# Shaping a nanobody against CcmA

The target is the cell shape determination protein CcmA from Candidatus Komeilibacteria, possibly a single domain of it. Its site spans several strands and adjoining loops, mixing hydrophobic and charged side chains.

Target sequence: MFQNPPQTQKDKGSAETFIGPSVKLEGNFSGEGDVVIEGVMTGNLATKGDIRVGQGASIEAEVRSKNALIAGKVKGNITIGGHLKLASSAIINGDIRTFSLAIDEGAVVNGKIIMGKEKPIKDALSSDMPVDKSKA

Starting nanobody: EVQLVESGGGVVQPGGSLRLSCAASGSIAGARQTAWYRQAPGKQRELVALILRSGSTNSADSVKGRFTISRVNAKDTVYLQMNSLRPEDTALYYCYMWDVRSSSFNEYWGQGTLVTVSS

Predicted starting complex, target first:
């Protein structure tokens, strides 16, 4: 019988995260491993691993990952370093930046899609913003 | 391309047990996720249980303590042991796999196997 043994998270990608169907999570998530979301999330979602957004999941967040498979709803911008797959049930409202994209028949994307390699975006705090046109 | 074929469904009385099997046409070792979902008449498909790549398992609250997911990589097969079955467990049960190995960045669904729990 296993007891609650101390667990180290030394392996890259070993910190897997599962957000179940009845879970509503608010805030900023930053992780190293794969993330599977079947519930609701708002805020920011980033990992060095892969993300799967299940068919019943609803995400209102900025999403960043290595690869992603999305079958649910995402409202927000999606930045994928590698491959993004949109299942037929996916509904995306926001812009997509990814190296490569596969879209199943029936998926919906309302936003811009930019594909191919792109330089990392610098922190907003490290760039001066003297004039802001965010009113439109 | 991986195909998933479920078996083991049937009609059982409340309190009974069933074991579902899902045979994959390709390797399941290293898959990001293998899982069972179910869809009852008039309801949305819902997660029943899953296994992450590490072997960590999670189950829906409604089946905790009664259902156990497992897999045998050498047989490329995922199982769902269902005990203490209730009428509300009546549904079409689907096998699922999410795989990003090699060029297979896809999710795969089986055709489903029907479980009917009748009083």
């Amino acid at each position: 019988m296993f007891q609650n043994p101390p667990q180290t998270q030394k392996d890259k990608g070993s910190a897997e995260t599962f957000i179940g169907p009845s879970v509503k999570l608010e805030g900023n998530f930053s992780g190293e491993g794969d993330v599977v979301i079947e519930g609701v999330m708002t805020g920011n979602l980033a990992t060095k691993g892969d993300i799967r957004v299940g068919q019943g999941a609803s995400i209102e967040a900025e999403v960043r990952s290595k690869n992603a498979l999305i079958a649910g709803k995402v409202k927000g911008n999606i930045t994928i370093g590698g491959h993004l797959k949109l299942a037929s049930s996916a509904i995306i409202n926001g812009d997509i930046r990814t190296f490569s994209l596969a879209i199943d028949e029936g998926a919906v994307v309302n936003g811009k899609i930019i594909m191919g390699k792109e330089k990392p975006i610098k922190d907003a705090l490290s760039s001066d913003m003297p004039v802001d046109k965010s009113k439109a | 391309e991986v195909q998933l074929v479920e078996s083991g469904g049937g009609v059982v009385q409340p309190g009974g047990s069933l074991r579902l099997s899902c045979a994959a046409s390709g390797s399941i070792a290293g898959a990001r996720q293998t899982a069972w979902y179910r869809q009852a008449p008039g309801k949305q498909r819902e997660l029943v249980a899953l296994i992450l790549r590490s072997g960590s398992t999670n189950s829906a609250d409604s089946v905790k303590g009664r259902f156990t997911i497992s897999r045998v990589n050498a047989k490329d097969t995922v199982y769902l042991q269902m005990n203490s079955l209730r009428p509300e467990d009546t549904a079409l049960y689907y096998c699922y796999m999410w795989d990003v190995r090699s060029s297979s960045f896809n999710e795969y669904w089986g055709q489903g196997t029907l479980v009917t729990v009748s009083s």

Every structure here is computed, and every binding change is a model's estimate rather than a measurement. Numbering is sequential along each chain, not by an antibody scheme.

At the start, the binder's CDR1 loop faces target Asp34, Asp50 and Arg52. CDR2 meets target Glu16 and Phe18, and CDR3 reaches across target Leu69 toward Lys85. Each trial makes substitutions in the parent, the best binder so far, which is replaced only when a variant improves on it.

## The acidic patch and its surroundings

Problem 1: In which direction does Arg32Gly/Ser54Asn/Asn106Trp push binding?

Solution: Sharply downward, the model predicts. Glycine cannot form binder Arg32's salt bridges to target Asp34 and Asp50. That is a plausible cost, but the variant has no reliable structure to check.

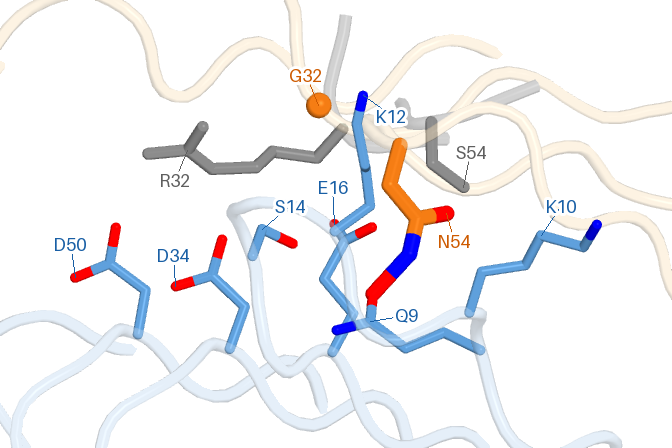
Ser54Asn and Arg32Gly, with old side chains gray, new ones orange, and target residues including Glu16, Asp34 and Asp50 blue. Only one of the repeated predictions is pictured each time, with dashes for its possible hydrogen bonds; only those that persist from model to model count as bonds in the text.

Problem 2: Does Arg32Tyr/Leu50Phe bring about stronger binding than the parent's?

Solution: No, predicted binding weakens greatly, and the binder's placement becomes uncertain. Tyrosine offers the target's aspartates no positive charge, while phenylalanine may crowd target Phe18, where leucine rests in the parent.

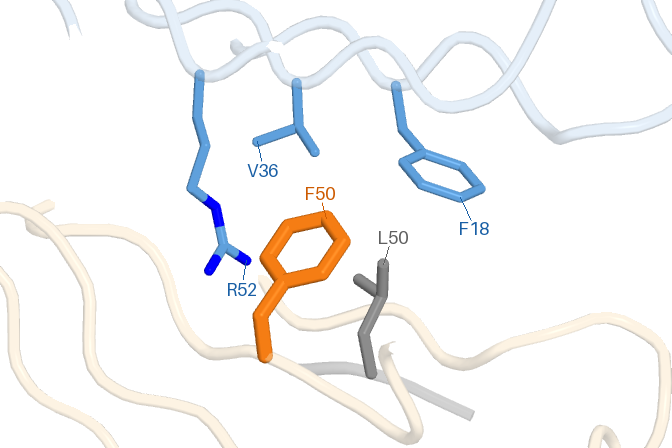
Leu50Phe beside target Phe18, Val36 and Arg52.

Problem 3: Is Arg32Glu/Phe105Leu likely to harm binding?

Solution: Yes, severe harm is predicted, with no dependable pose. Glutamate probably repels the target's aspartates. Binder Phe105's ring is also removed from beside target His83 and Lys85, so the effects cannot be separated.

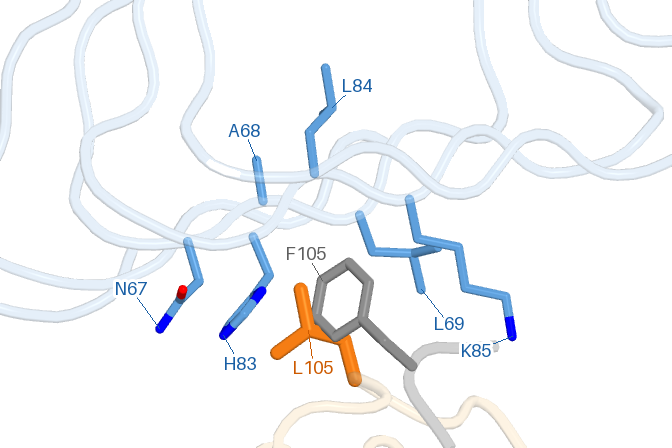
Phe105Leu near target Asn67, Leu69, His83 and Lys85.

Problem 4: How does Arg32Asn/Gln33Ile/Ser54Leu/Asn58Thr rate as a modification?

Solution: Neutral for predicted binding, so the parent stays. In a shifted pose, binder Asn32 hydrogen-bonds to both target aspartates, and binder Ile33 lies against target Val36 and Arg52. Leucine and threonine retain contact with target Glu16 and Phe18, respectively. In this combination, hydrogen bonds can apparently stand in for salt bridges.

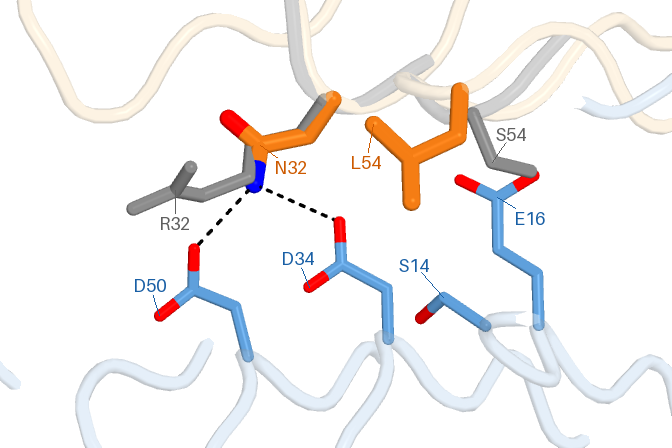
Ser54Leu and Arg32Asn near target Glu16, Asp34 and Asp50, with the old binder overlaid on the new pose.

Problem 5: Which way does Arg32Ile/Asn106Glu move binding?

Solution: Far downward in the prediction, which settles on no clear arrangement. Isoleucine offers the target's aspartates neither salt bridges nor side-chain hydrogen bonds, though the new glutamate may also contribute.

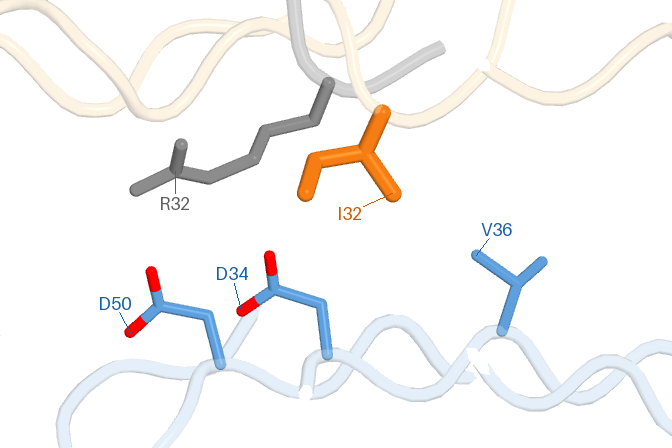
Arg32Ile beside target Asp34, Val36 and Asp50.

Problem 6: Does Leu52Arg/Ser54Asn/Trp98Lys/Phe105Tyr strengthen binding?

Solution: No, computed binding is much weaker and the complex poorly defined. In the parent, binder Trp98 covers target Asp50, Ile51, Arg52 and Leu69. Lysine gives up that broad surface and may repel the target's arginine.

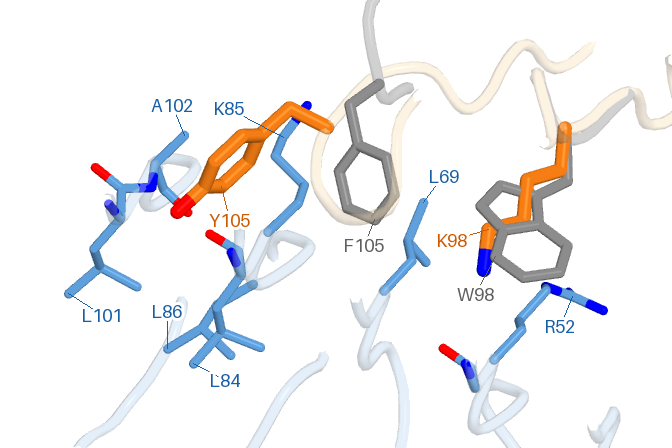
Phe105Tyr and Trp98Lys, overlaid on the parent's pose, near target Ile51, Arg52, Leu69 and Lys85.

Problem 7: Is Arg53Leu/Ser56Val/Phe105Tyr/Glu107Lys likely to be harmful?

Solution: Yes, a large loss is predicted. Leucine cannot keep binder Arg53's salt bridge to target Asp34, and lysine reverses a charge beside target Leu69. Without a trustworthy structure, the cause stays open.

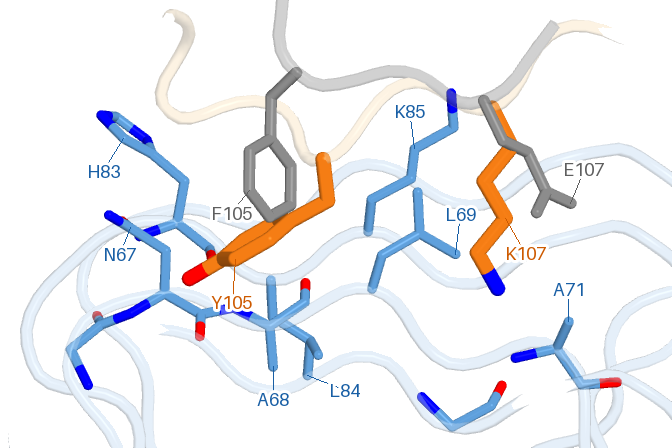
Phe105Tyr and Glu107Lys, overlaid on the parent's pose, near target Leu69, His83 and Lys85.

Problem 8: How would you rate Arg32Lys/Arg53Asp?

Solution: Very harmful, by the model's estimate. Binder Lys32 keeps both salt bridges, but binder Asp53 puts a negative charge near target Asp34. Turning that attraction into repulsion is the likelier cause.

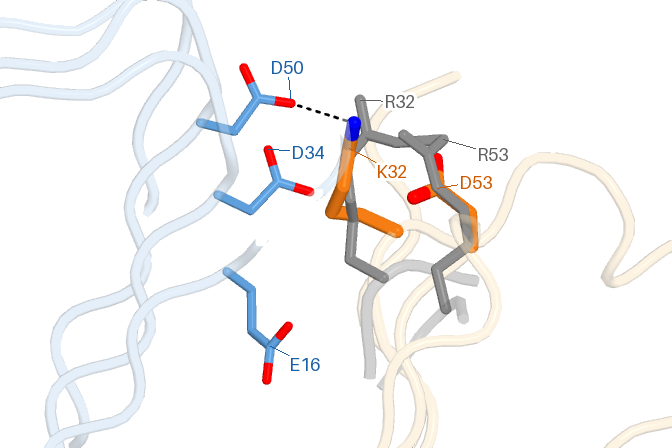
Arg32Lys and Arg53Asp beside target Glu16, Asp34 and Asp50.

## CDR2 and the surface around target Phe18

Problem 9: In which direction does Leu52Phe/Ser103Gly push binding?

Solution: Upward in the prediction, and this variant becomes the parent. Binder Leu52 meets only target Glu16, whereas phenylalanine also reaches target Phe18, Asp34 and Val36. The pose shifts, and binder Arg53 loses its salt bridge. The wider ring plausibly compensates, although glycine could help through loop flexibility despite making no lasting contact.

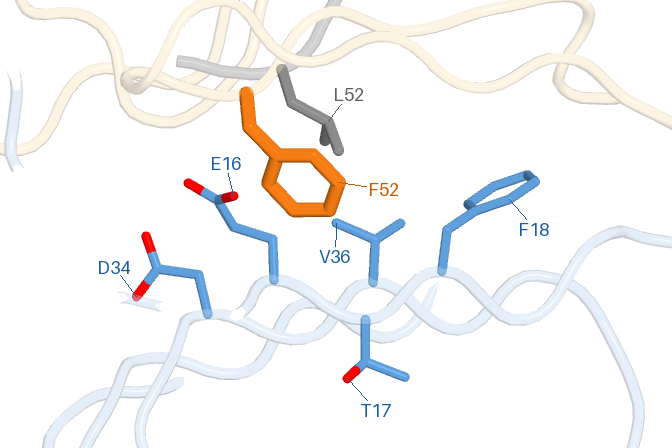
Leu52Phe among target Glu16, Phe18, Asp34 and Val36.

Problem 10: Does Leu50Ile/Ser56Lys bind more strongly than the parent?

Solution: No, far more weakly in the model. Binder Ile50 keeps target Val36, but both it and binder Phe52 lose target Phe18. Lysine still engages target Glu16, so disturbed hydrophobic packing is a reasonable suspect.

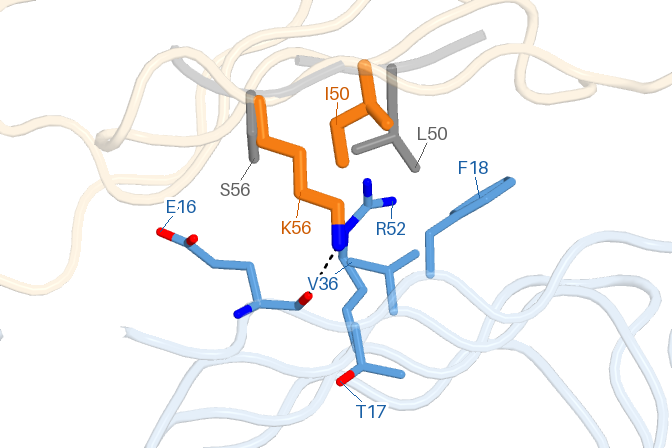
Leu50Ile and Ser56Lys near target Glu16, Phe18 and Val36.

Problem 11: Is Asn58Leu/Trp98Tyr/Phe105Thr likely to hurt binding?

Solution: Yes, the expected harm is large. The binder repositions, with its residue 98 leaving the target's Arg52 and Leu69 for Phe18. Binder residues 58 and 105 lose their steady contacts, suggesting that the original fit has come apart.

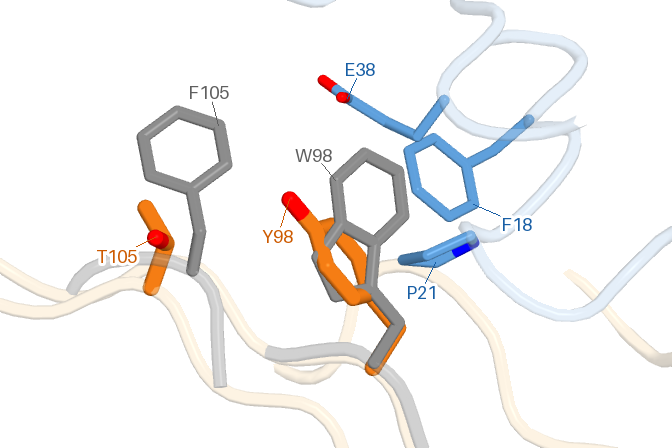
Trp98Tyr and Phe105Thr with target Phe18, Pro21 and Glu38, the old binder overlaid on the new pose.

Problem 12: How does Asn58Lys/Ser104Arg rate?

Solution: Strongly harmful to predicted binding. Lysine still meets target Phe18, and binder residue 104 remains unengaged. The damage may be indirect: the pose moves, parting binder Gln33 from target Val36 and Arg52, and binder Phe52 from target Phe18.

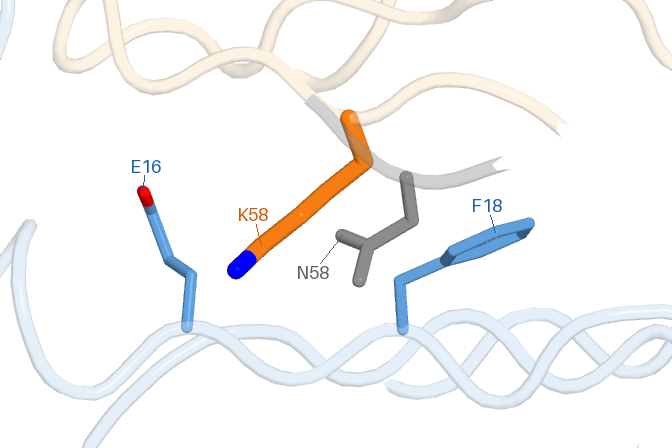
Asn58Lys beside target Glu16 and Phe18.

## Across the strands, from target Glu16 to Lys85

Problem 13: Which way does Ser54Gly/Thr57Ile/Phe105Asn push binding?

Solution: Upward, the model predicts, and all three substitutions carry forward. Binder Asn105 trades ring packing for hydrogen bonds to the backbone of target Ala68 and His83. Binder Gly54 and Ser56 gain backbone hydrogen bonds with target Glu16, while binder Ile57 has no stable partner. Either group of new bonds could explain the gain.

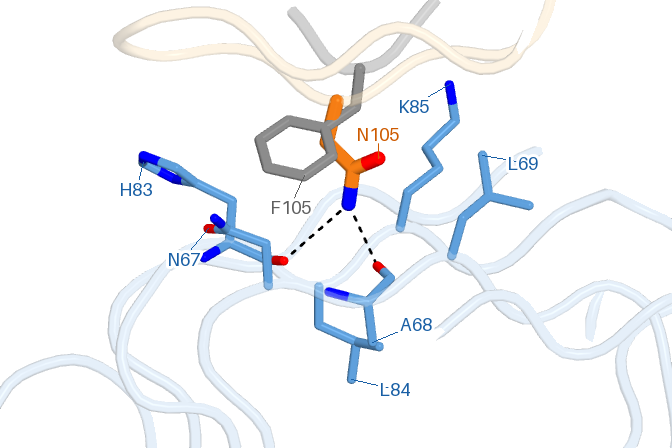
Phe105Asn near target Asn67, Ala68, His83 and Lys85.

Problem 14: Does Gly54Pro/Tyr96His/Gly103Ala bring stronger binding?

Solution: No, predicted binding falls steeply and no convincing pose emerges. Proline lacks the backbone NH that glycine can offer target Glu16. Histidine, shorter than tyrosine, may also miss the hydrogen bond to target Arg52.

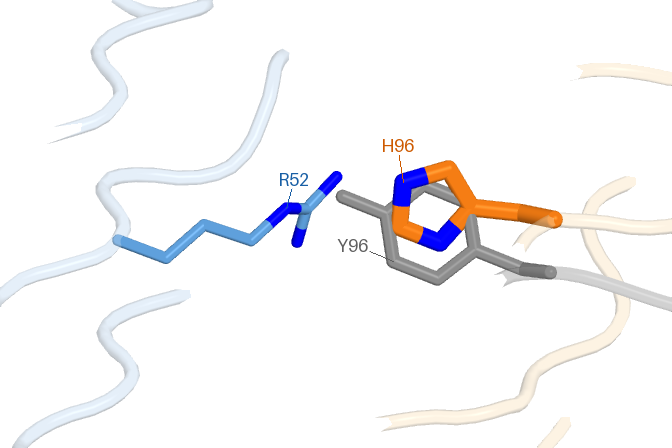
Tyr96His beside target Arg52.

Problem 15: Is Phe52Gly/Val100Thr likely to be harmful?

Solution: Yes, severely so in the model. Glycine removes the ring spanning target Glu16, Thr17, Phe18, Asp34 and Val36, and threonine loses valine's contact with target Asn67. The binder shifts, consistent with the ring acting as an anchor.

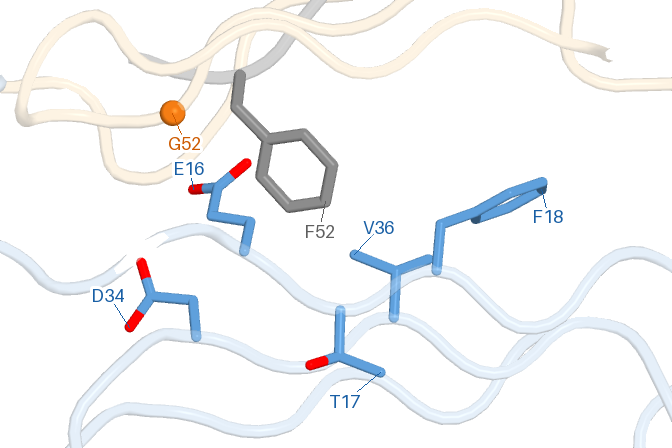
Phe52Gly among target Glu16, Thr17, Phe18, Asp34 and Val36.

Problem 16: How would you rate Phe52Tyr/Ser56Gly/Asn58Val/Asn105Leu?

Solution: Very harmful to computed binding. Tyrosine gains a hydrogen bond to the backbone of target Thr17 but loses target Phe18, and glycine forfeits serine's bonds to target Glu16. Leucine swaps asparagine's hydrogen bonds for contact with target Leu69 and Lys85. No single cause is isolated.

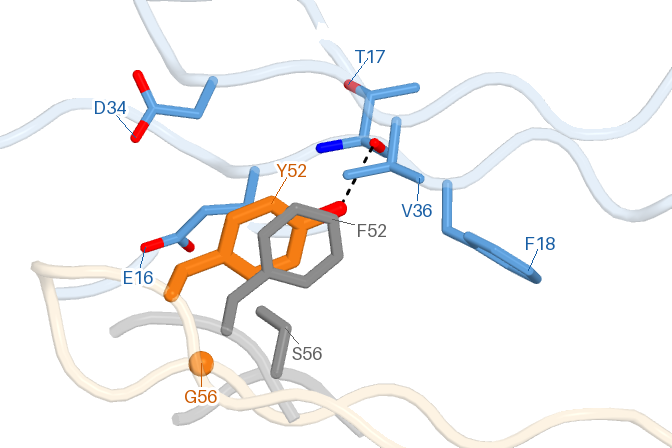
Phe52Tyr and Ser56Gly near target Glu16, Thr17 and Phe18.

Problem 17: In which direction does Arg32Phe/Ser56Ala/Asn58His/Asn106Ser move binding?

Solution: Steeply downward, by prediction. Histidine keeps contact with target Phe18, but the pose changes and binder residue 32 loses both salt bridges. Alanine and serine drop the hydrogen bonds to target Glu16 and Lys85, respectively. These polar losses probably add up.

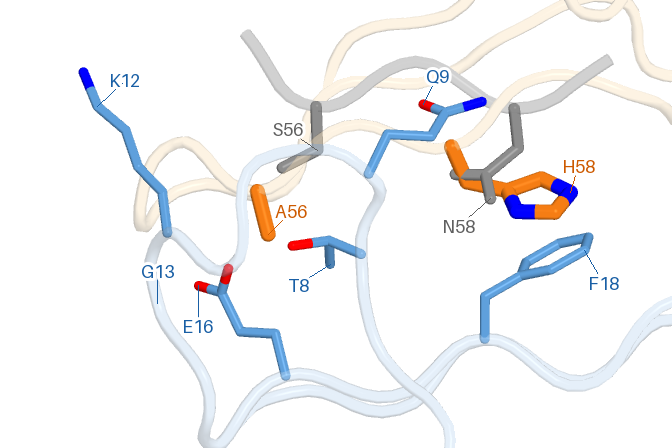
Ser56Ala and Asn58His near target Glu16 and Phe18.

Problem 18: Does Gln33Met/Arg53Lys/Asn105Val/Asn106Asp bind more strongly than the parent?

Solution: Yes, stronger binding is predicted, and all four substitutions are kept. Binder Met33 lies against target Val36 and Arg52, giving up glutamine's hydrogen bond. Binder Val105 likewise exchanges hydrogen bonds for packing, against target Asn67, Leu69, His83 and Lys85. Binder Lys53 and Asp106 only graze the target, so a better nonpolar fit is the likelier explanation.

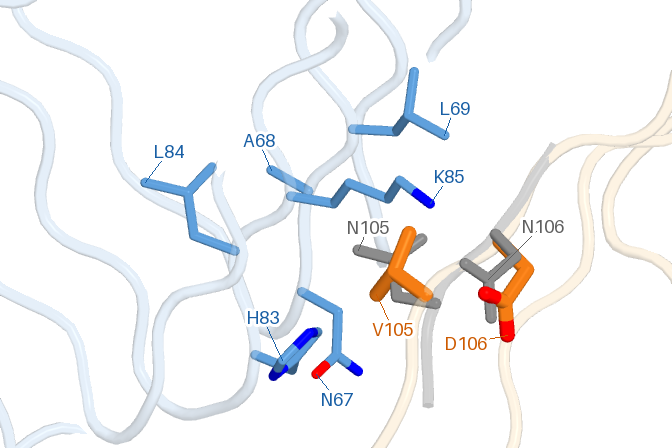
Asn105Val and Asn106Asp near target Asn67, Leu69, His83 and Lys85.

## The whole interface

The best design comes from trial 18 and is predicted to bind far better than the start. It carries Gln33Met/Leu52Phe/Arg53Lys/Ser54Gly/Thr57Ile/Ser103Gly/Phe105Val/Asn106Asp.

Final sequence: EVQLVESGGGVVQPGGSLRLSCAASGSIAGARMTAWYRQAPGKQRELVALIFKGGSINSADSVKGRFTISRVNAKDTVYLQMNSLRPEDTALYYCYMWDVRSGSVDEYWGQGTLVTVSS

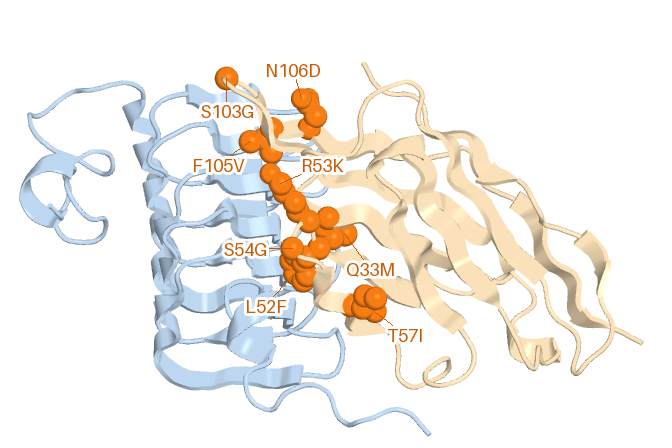
The final complex, with the target pale blue, the binder pale orange and side chains changed from the start as orange spheres.

The predictions favor a hydrophobic centre with polar partners around it. Binder Leu50 and Phe52 cover target Phe18, while binder Met33 and Trp98 cover target Val36 and Arg52. Binder Tyr37 and Tyr96 hydrogen-bond to that arginine.

The target's Asp34 and Asp50 favor a positive charge or well-placed hydrogen-bond donor at binder position 32. Target Glu16 is well served by binder Gly54 and Ser56. Binder position 105 allows more choice, since asparagine and valine each appear in an improved design.

The predictions argue against acidic residues at binder positions 32 and 53, hydrophobic ones at 32, proline at 54, and smaller replacements for Phe52 or Trp98. Because every trial combines substitutions, each of these preferences remains an inference.